# Shaping a minibinder interface for a phage protein from Bacilli

Target, a phage protein from Bacilli (possibly one domain of it): MIEDVEKLAMLYDRVMENLQEFSMPAEEQIKKLKGFPVADEVASDFSDITLNYAKELFENAWITLEQYQQFLNIDEKLDDMSKDKELWCEEALRNASEWEKCREAGAELLTSLGY

Starting minibinder, 94 residues long: MKERLEGLKLLLKFAERKAKHGGNPDGLDNIINYVMKRAVNEELLEELKKLYKEYKENPENTEEYVKKIYKVMAEIIKEYIEKFEKEIEEEEKQ

Computed backbone of the complex, before any changes:
């Protein structure tokens, strides 16, 4: 049976992997998610999966409050972006500054987590 | 069995990152207890116990102690992984 520490290590690695996918260049995101609404998938993977894992890691003291707040800040940015319909296509994913800032925030968080 | 091995290898990766970069000490009490119970090398176990005591006695040097502690823990985890892999291989032969 898997131990709690072993499970948390798996969640931490999954958060790192998800953040890498969130922060990679737009063309790589598009290639990886070909056939799906890429921007929507990138955002939902973060908000529905990565953020929940980060919360569990924070509750068990594997990441700091400051690091967890950075996850929440990204989620807030994505929520604000949902108000602008023009941000949710591949052209916007490639070229909108809002998406560039999301990827930059994800990369900063990766560095903070020891990437 | 193979799921546990995956978790152990990822715990090693986590410990190696902390040994290099330092970081948040808050979860250390939980992780160090897990590692001490699985130490196969008595010298490493004694070193880990000594470092943890010094860590608790020296709050002004937290970053340095976090790095040192995770470095020793990574060595312990590596040895435990090797033991665990041998046990899996022996069970698969039966």
């Amino acid at each position: 049976m898997i131990e709690d520490v072993e499970k948390l290590a798996m969640l931490y690695d999954r958060v790192m992997e998800n953040l890498q996918e969130f922060s990679m260049p737009a063309e790589e995101q598009i290639k990886k998610l070909k056939g799906f609404p890429v921007a929507d998938e990138v955002a939902s993977d973060f908000s529905d999966i990565t953020l929940n894992y980060a919360k569990e890691l924070f509750e068990n003291a594997w990441i700091t409050l400051e690091q967890y707040q950075q996850f929440l800040n990204i989620d807030e940015k994505l929520d604000d972006m949902s108000k602008d319909k023009e941000l949710w296509c591949e052209e916007a994913l490639r070229n909108a500054s809002e998406w560039e800032k999301c990827r930059e925030a994800g990369a900063e968080l990766l560095t903070s987590l020891g990437y | 069995m193979k799921e546990r091995l995956e978790g152990l290898k990822l715990l090693l990766k986590f410990a190696e990152r902390k040994a290099k970069h330092g970081g948040n000490p808050d979860g250390l009490d939980n992780i160090i207890n897990y590692v001490m119970k699985r130490a196969v090398n008595e010298e490493l176990l004694e070193e880990l116990k000594k470092l943890y005591k010094e860590y608790k006695e020296n709050p002004e040097n937290t970053e340095e102690y976090v790095k040192k502690i995770y470095k020793v823990m990574a060595e312990i985890i590596k040895e435990y992984i090797e033991k665990f892999e041998k046990e899996i291989e022996e069970e698969e032969k039966q």

The site on the target combines an acidic stretch near the N-terminus (Glu3, Glu6 and Asp13), a largely nonpolar surface (Val5, Ala9, Met10, Tyr12, Met16 and Trp62) and the loop backbone around Ala61 to Thr64. The binder meets it with helix 1, helix 2 and the loop between them. All structures and binding effects described here are computed, and only experiments could confirm them.

## From the target's N-terminus to Trp62

What happens when the starting design takes Phe14Asn, in helix 1?

Result: The predicted loss is large. Binder Phe14 rests against target Tyr12 and Trp62, whereas the asparagine design cannot be placed on the target with confidence. A small polar amide is probably a poor substitute for a broad ring beside these aromatic side chains.

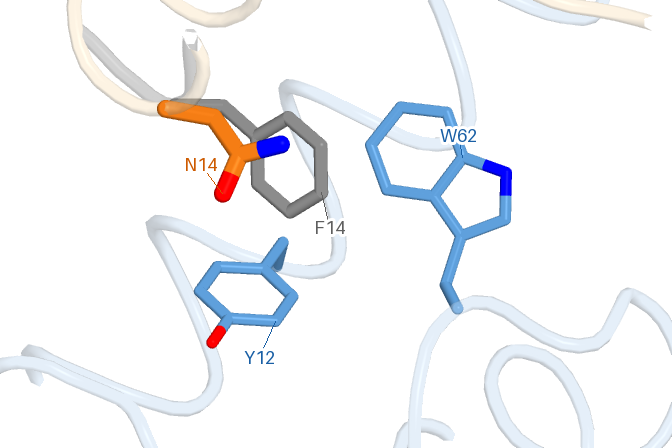
Phe14Asn is laid onto the earlier design's pose, with the old side chain in gray, the new one in orange, and target Tyr12 and Trp62 in blue. Each close-up shows one of several predicted models, with close polar atoms joined by dashes; the discussion ignores those that don't recur across predictions.

How does Asn30Trp, in helix 2, compare with the start?

Result: It brings a predicted loss. Binder Asn30 only grazes target Val5, and with tryptophan no reliable binding arrangement emerges. A light contact need not mean there is space to fill, and the indole may be too bulky here.

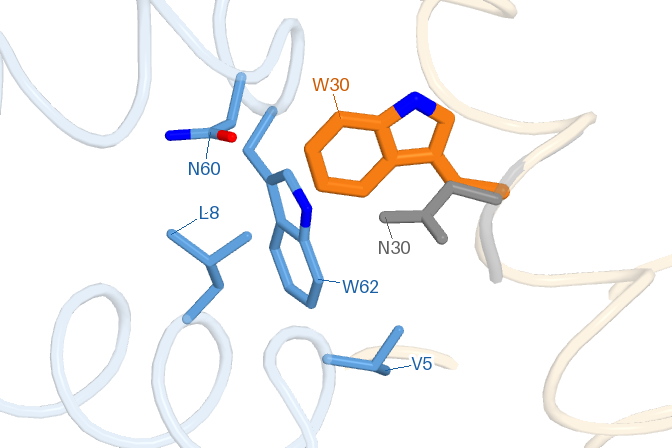
Asn30Trp is shown with target Val5, Leu8, Asn60 and Trp62.

What does Arg4Thr do near the beginning of helix 1?

Result: A loss is predicted. Binder Arg4 lies against target Met1 and Ile2 and forms a salt bridge with target Glu6. The threonine design's placement is uncertain, but a short, neutral side chain cannot supply that charge pairing, which may explain the loss.

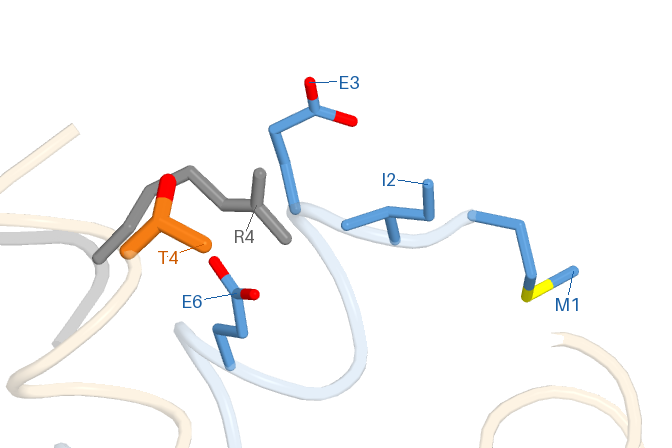
Arg4Thr appears beside target Met1, Ile2, Glu3 and Glu6.

What comes of exchanging one nonpolar residue for another with Ile31Phe, in helix 2?

Result: This design shows a large predicted loss. Binder Ile31 sits against target Trp62, and phenylalanine leaves no dependable model of the complex. Since both residues are hydrophobic, size and shape are the likely issue.

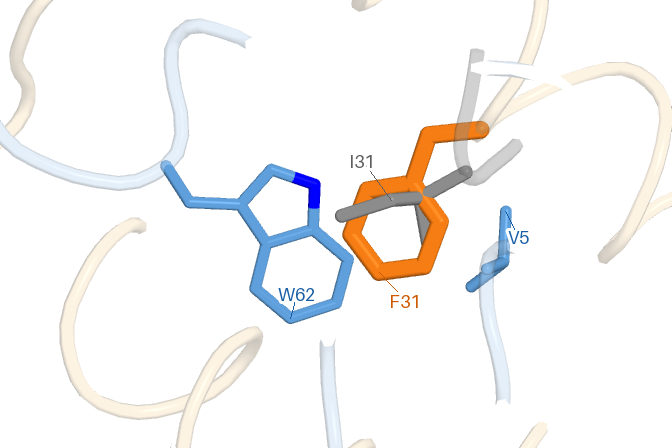
Ile31Phe is drawn with target Val5 and Trp62.

How does Leu11Trp fare in helix 1?

Result: It gives a large predicted loss. Binder Leu11 fits against target Val5 and Ala9, while the tryptophan design finds no convincing fit. These small target side chains probably let the helices approach closely, leaving little room for a double ring.

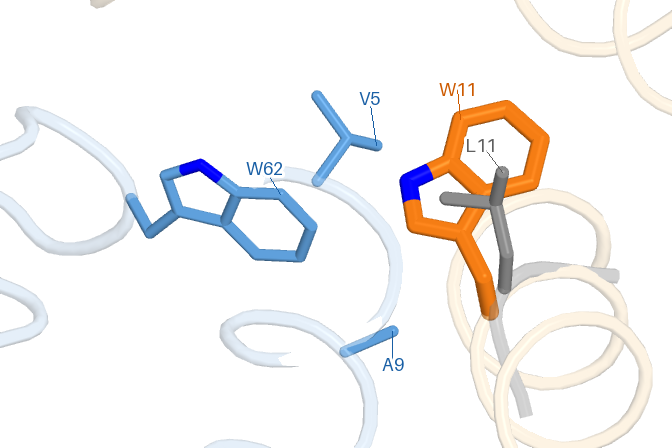
Leu11Trp is laid onto the earlier design's pose beside target Val5, Ala9 and Trp62.

## The binder's aromatic positions 34 and 14

What follows from Tyr34Lys, in helix 2?

Result: A large loss is predicted. Binder Tyr34 lies across target Glu3, Val5 and Glu6, and hydrogen-bonds to that Glu6. Lysine could in principle pair with the glutamates, yet this design has no trustworthy placement. Opposite charge apparently cannot replace the ring and its hydroxyl.

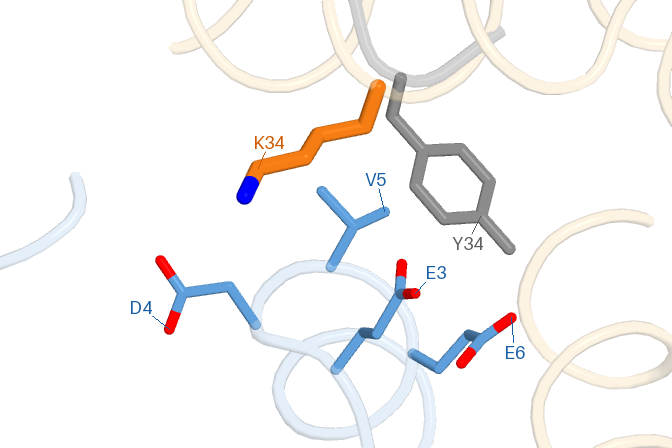
Tyr34Lys is shown with target Glu3, Asp4, Val5 and Glu6.

What about a different ring there, with Tyr34His?

Result: The predicted loss is again large. Where the histidine design would sit is unclear. Its ring is smaller and more polar than tyrosine's, so it may be unable to cover target Val5 while also reaching target Glu6.

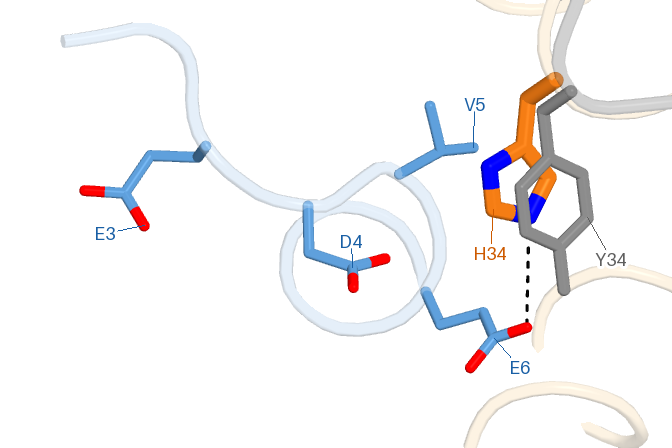
Tyr34His appears with target Glu3, Asp4, Val5 and Glu6.

How does the starting design respond to Phe14Arg?

Result: It shows a predicted loss, and the start remains the running best. No reliable arrangement replaces the one with Phe14 against target Tyr12 and Trp62. The penalty is milder than with asparagine, perhaps because arginine's long chain and flat end are better suited to aromatic neighbours.

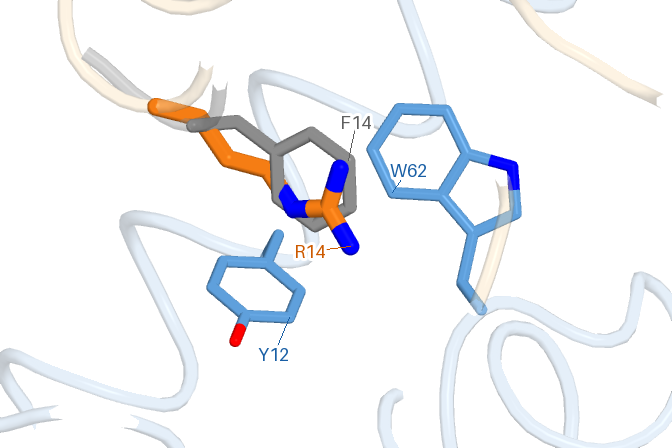
Phe14Arg is drawn beside target Tyr12 and Trp62.

## The middle of helix 1

What is the effect of Leu10Ala?

Result: The predicted gain is large, and this design becomes the running best. Binder Leu10 touches target Ala9, Met10 and Asp13; alanine keeps the Ala9 and Met10 contacts and drops the one with Asp13. Elsewhere, binder Glu6 now meets target Met10, and binder Arg17 reaches target Gly114. Leucine may crowd the target helix or press nonpolar atoms against the charged aspartate, whereas a methyl group could let the surfaces settle together.

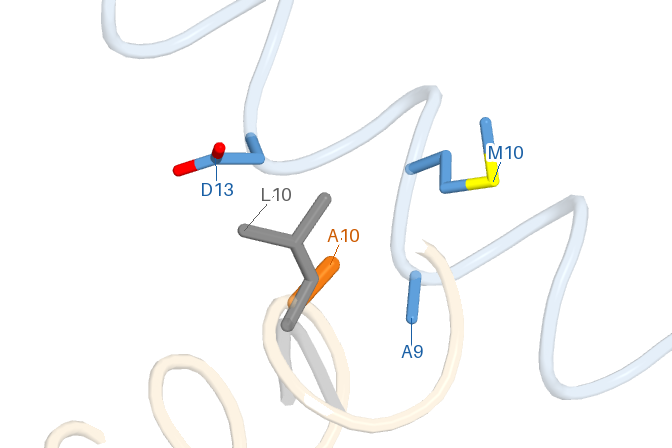
Leu10Ala is shown with target Ala9, Met10 and Asp13.

With Ala10 carried forward, what does Phe14Ala do?

Result: It produces a predicted loss. Alanine still touches target Tyr12 but no longer reaches Trp62. Binder Lys18 now rests on that tryptophan and hydrogen-bonds to its backbone, binder Asn24 trades its hydrogen bond to target Ala61 for simple contact, and binder Arg4 leaves target Ile2. The rearrangement seems insufficient to make up for the missing ring.

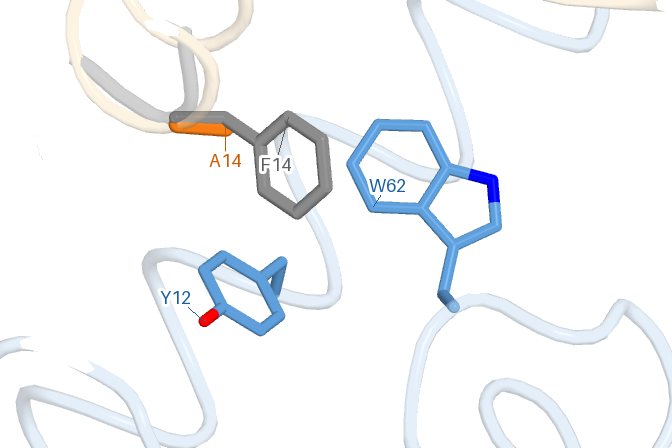
Phe14Ala appears beside target Tyr12 and Trp62.

## Along helix 2

How does Arg38Tyr compare with the running best?

Result: A predicted loss follows. Binder Arg38 forms a salt bridge with target Glu3, while tyrosine makes no consistent contact with the target. Binder Arg4 also parts from target Ile2, and binder Glu6 from target Met10. The positive charge probably matters at this acidic edge.

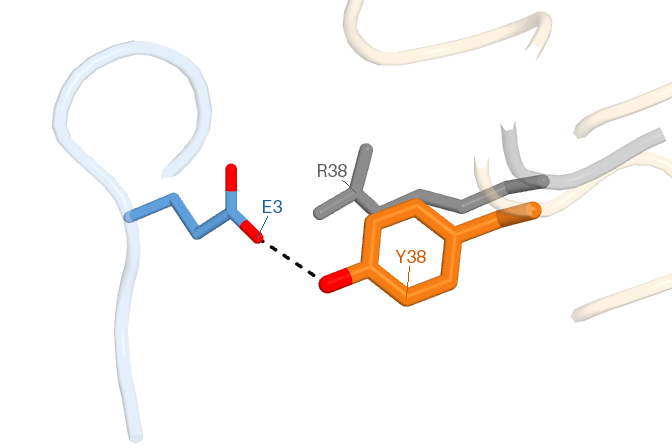
Arg38Tyr is drawn with target Glu3.

What happens with Asp26Leu, early in the helix?

Result: Predicted binding is essentially unchanged, and the substitution is not kept. Binder Asp26 only brushes target Ala61, whereas leucine lies against target Ala61, Ile63 and Thr64. However, binder Asn24 loses its hydrogen bond to the Ala61 backbone, and binder Arg17 loses contact with target Gly114. The added and lost interactions may cancel.

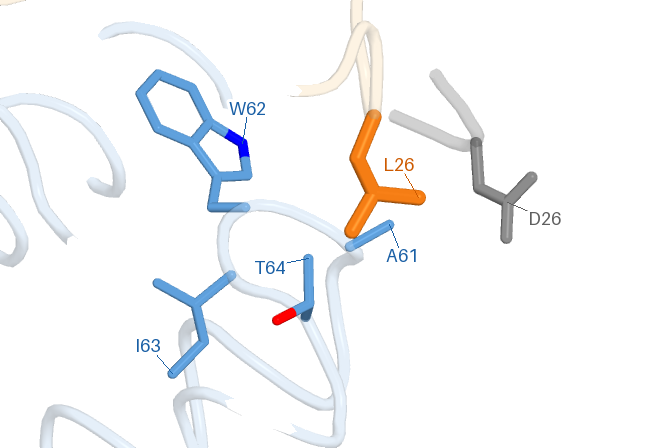
Asp26Leu is shown with target Ala61, Trp62, Ile63 and Thr64.

How does the running best respond to Tyr34Asn?

Result: It suffers a large predicted loss. Asparagine keeps only the contact with target Val5, giving up tyrosine's packing on Glu3 and Glu6 and its hydrogen bond. Binder Arg38 gains a salt bridge to target Glu6, but binder Arg4, Arg17 and Asn24 lose their links to target Ile2, Gly114 and the Ala61 backbone, respectively. Together with lysine and histidine, this suggests that the position depends on tyrosine's combination of surface and reach.

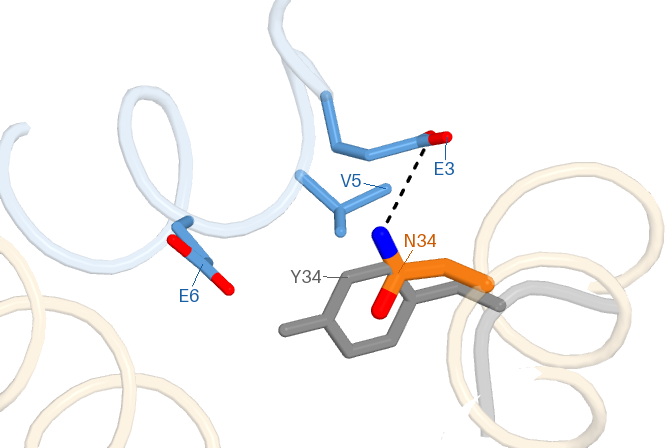
Tyr34Asn appears with target Glu3, Val5 and Glu6.

## Helix 1 opposite target Ala9 and Tyr12

What does adding a hydroxyl through Phe14Tyr do?

Result: The prediction is about level, so the running best retains Phe14. Tyrosine meets target Tyr12 and Trp62 just as phenylalanine does. The backbone of target Ala61 gains a hydrogen bond with binder Gly27 and loses the one with binder Asn24. Set beside asparagine, arginine and alanine, this points to the aromatic ring as the important feature.

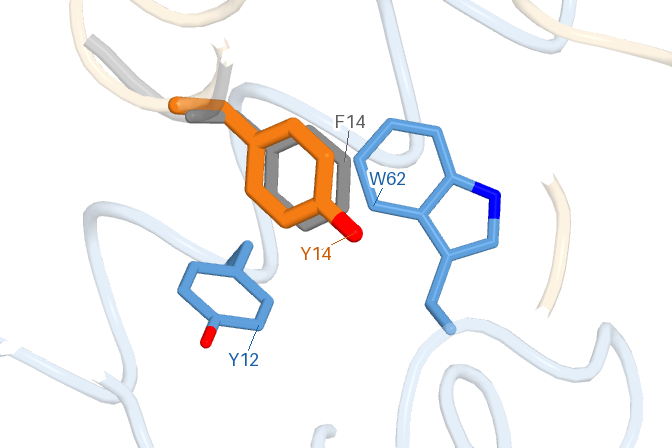
Phe14Tyr is drawn beside target Tyr12 and Trp62.

What comes of Ala10Ile?

Result: The substitution causes a large predicted loss. Binder Ala10 nestles against target Ala9 and Met10, but the isoleucine design cannot be confidently positioned. Both leucine and isoleucine fare much worse than alanine, suggesting that space here is tight. Isoleucine's branch next to the backbone also makes it less favorable in a helix.

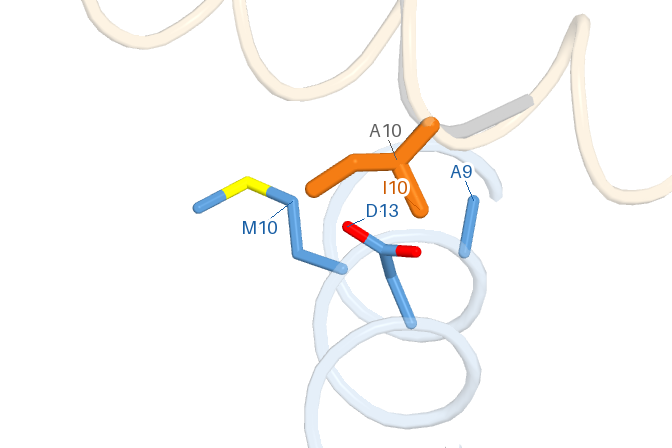
Ala10Ile is laid onto the earlier design's pose beside target Ala9, Met10 and Asp13.

How does Lys18Ala fare?

Result: It yields a predicted gain and becomes the running best. Binder Lys18 hydrogen-bonds to target Tyr12, whereas alanine has no lasting target contact. Binder Asn24 gains contact with target Ile63, and binder Glu6 loses contact with target Met10. These changes do not clearly explain the gain. Alanine may steady the helix, or avoid the cost of holding a flexible, charged side chain at the interface.

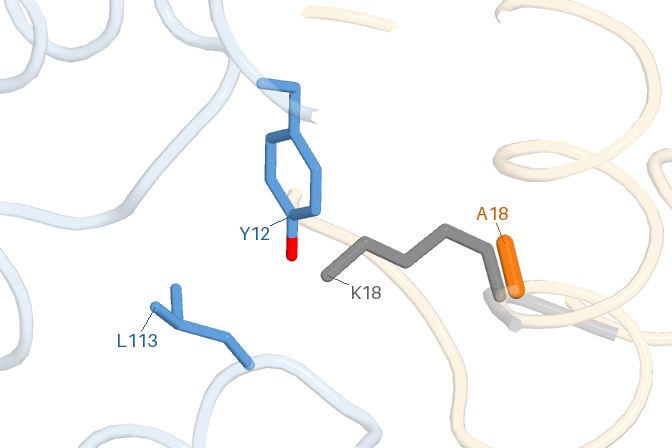
Lys18Ala is shown with target Tyr12 and Leu113.

## The interface as a whole

The best design overall carries Leu10Ala and Lys18Ala, with a large predicted gain over the start and a confidently modelled interface.

Its sequence: MKERLEGLKALLKFAERAAKHGGNPDGLDNIINYVMKRAVNEELLEELKKLYKEYKENPENTEEYVKKIYKVMAEIIKEYIEKFEKEIEEEEKQ

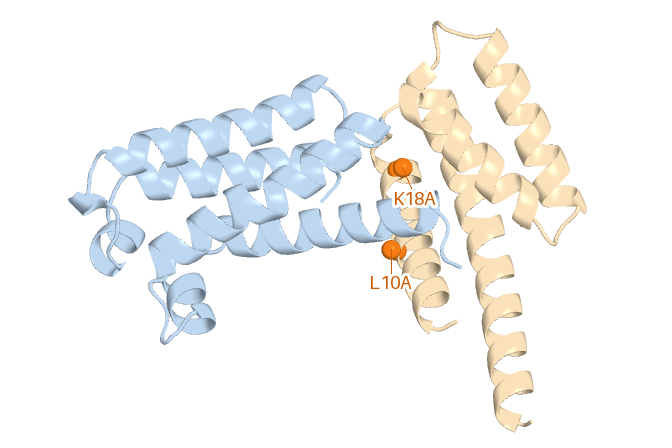
The whole complex shows the target in pale blue and the binder in pale orange, with the Leu10Ala and Lys18Ala side chains as orange spheres.

What does this target want from a binder?

The predictions favor a closely fitted nonpolar centre: binder Leu11 against target Val5 and Ala9, binder Ile31 against target Trp62, and phenylalanine or tyrosine at position 14 against target Tyr12 and Trp62. At the acidic end they favor binder Tyr34, which both packs and hydrogen-bonds, along with binder Arg4 and Arg38 paired with target Glu6 and Glu3. The modelled interface also joins binder Lys13 to target Asp13 and binder Asn24 to the backbone of target Ala61 and Ile63, although no substitution tests those positions.

Alanine is preferred at position 10, where room appears limited, and over lysine at 18, even at the price of a hydrogen bond. The predictions argue against added bulk at binder positions 10, 11, 30 and 31, against removing the ring at 14 or replacing Tyr34, and against giving up the arginines that face the target's glutamates.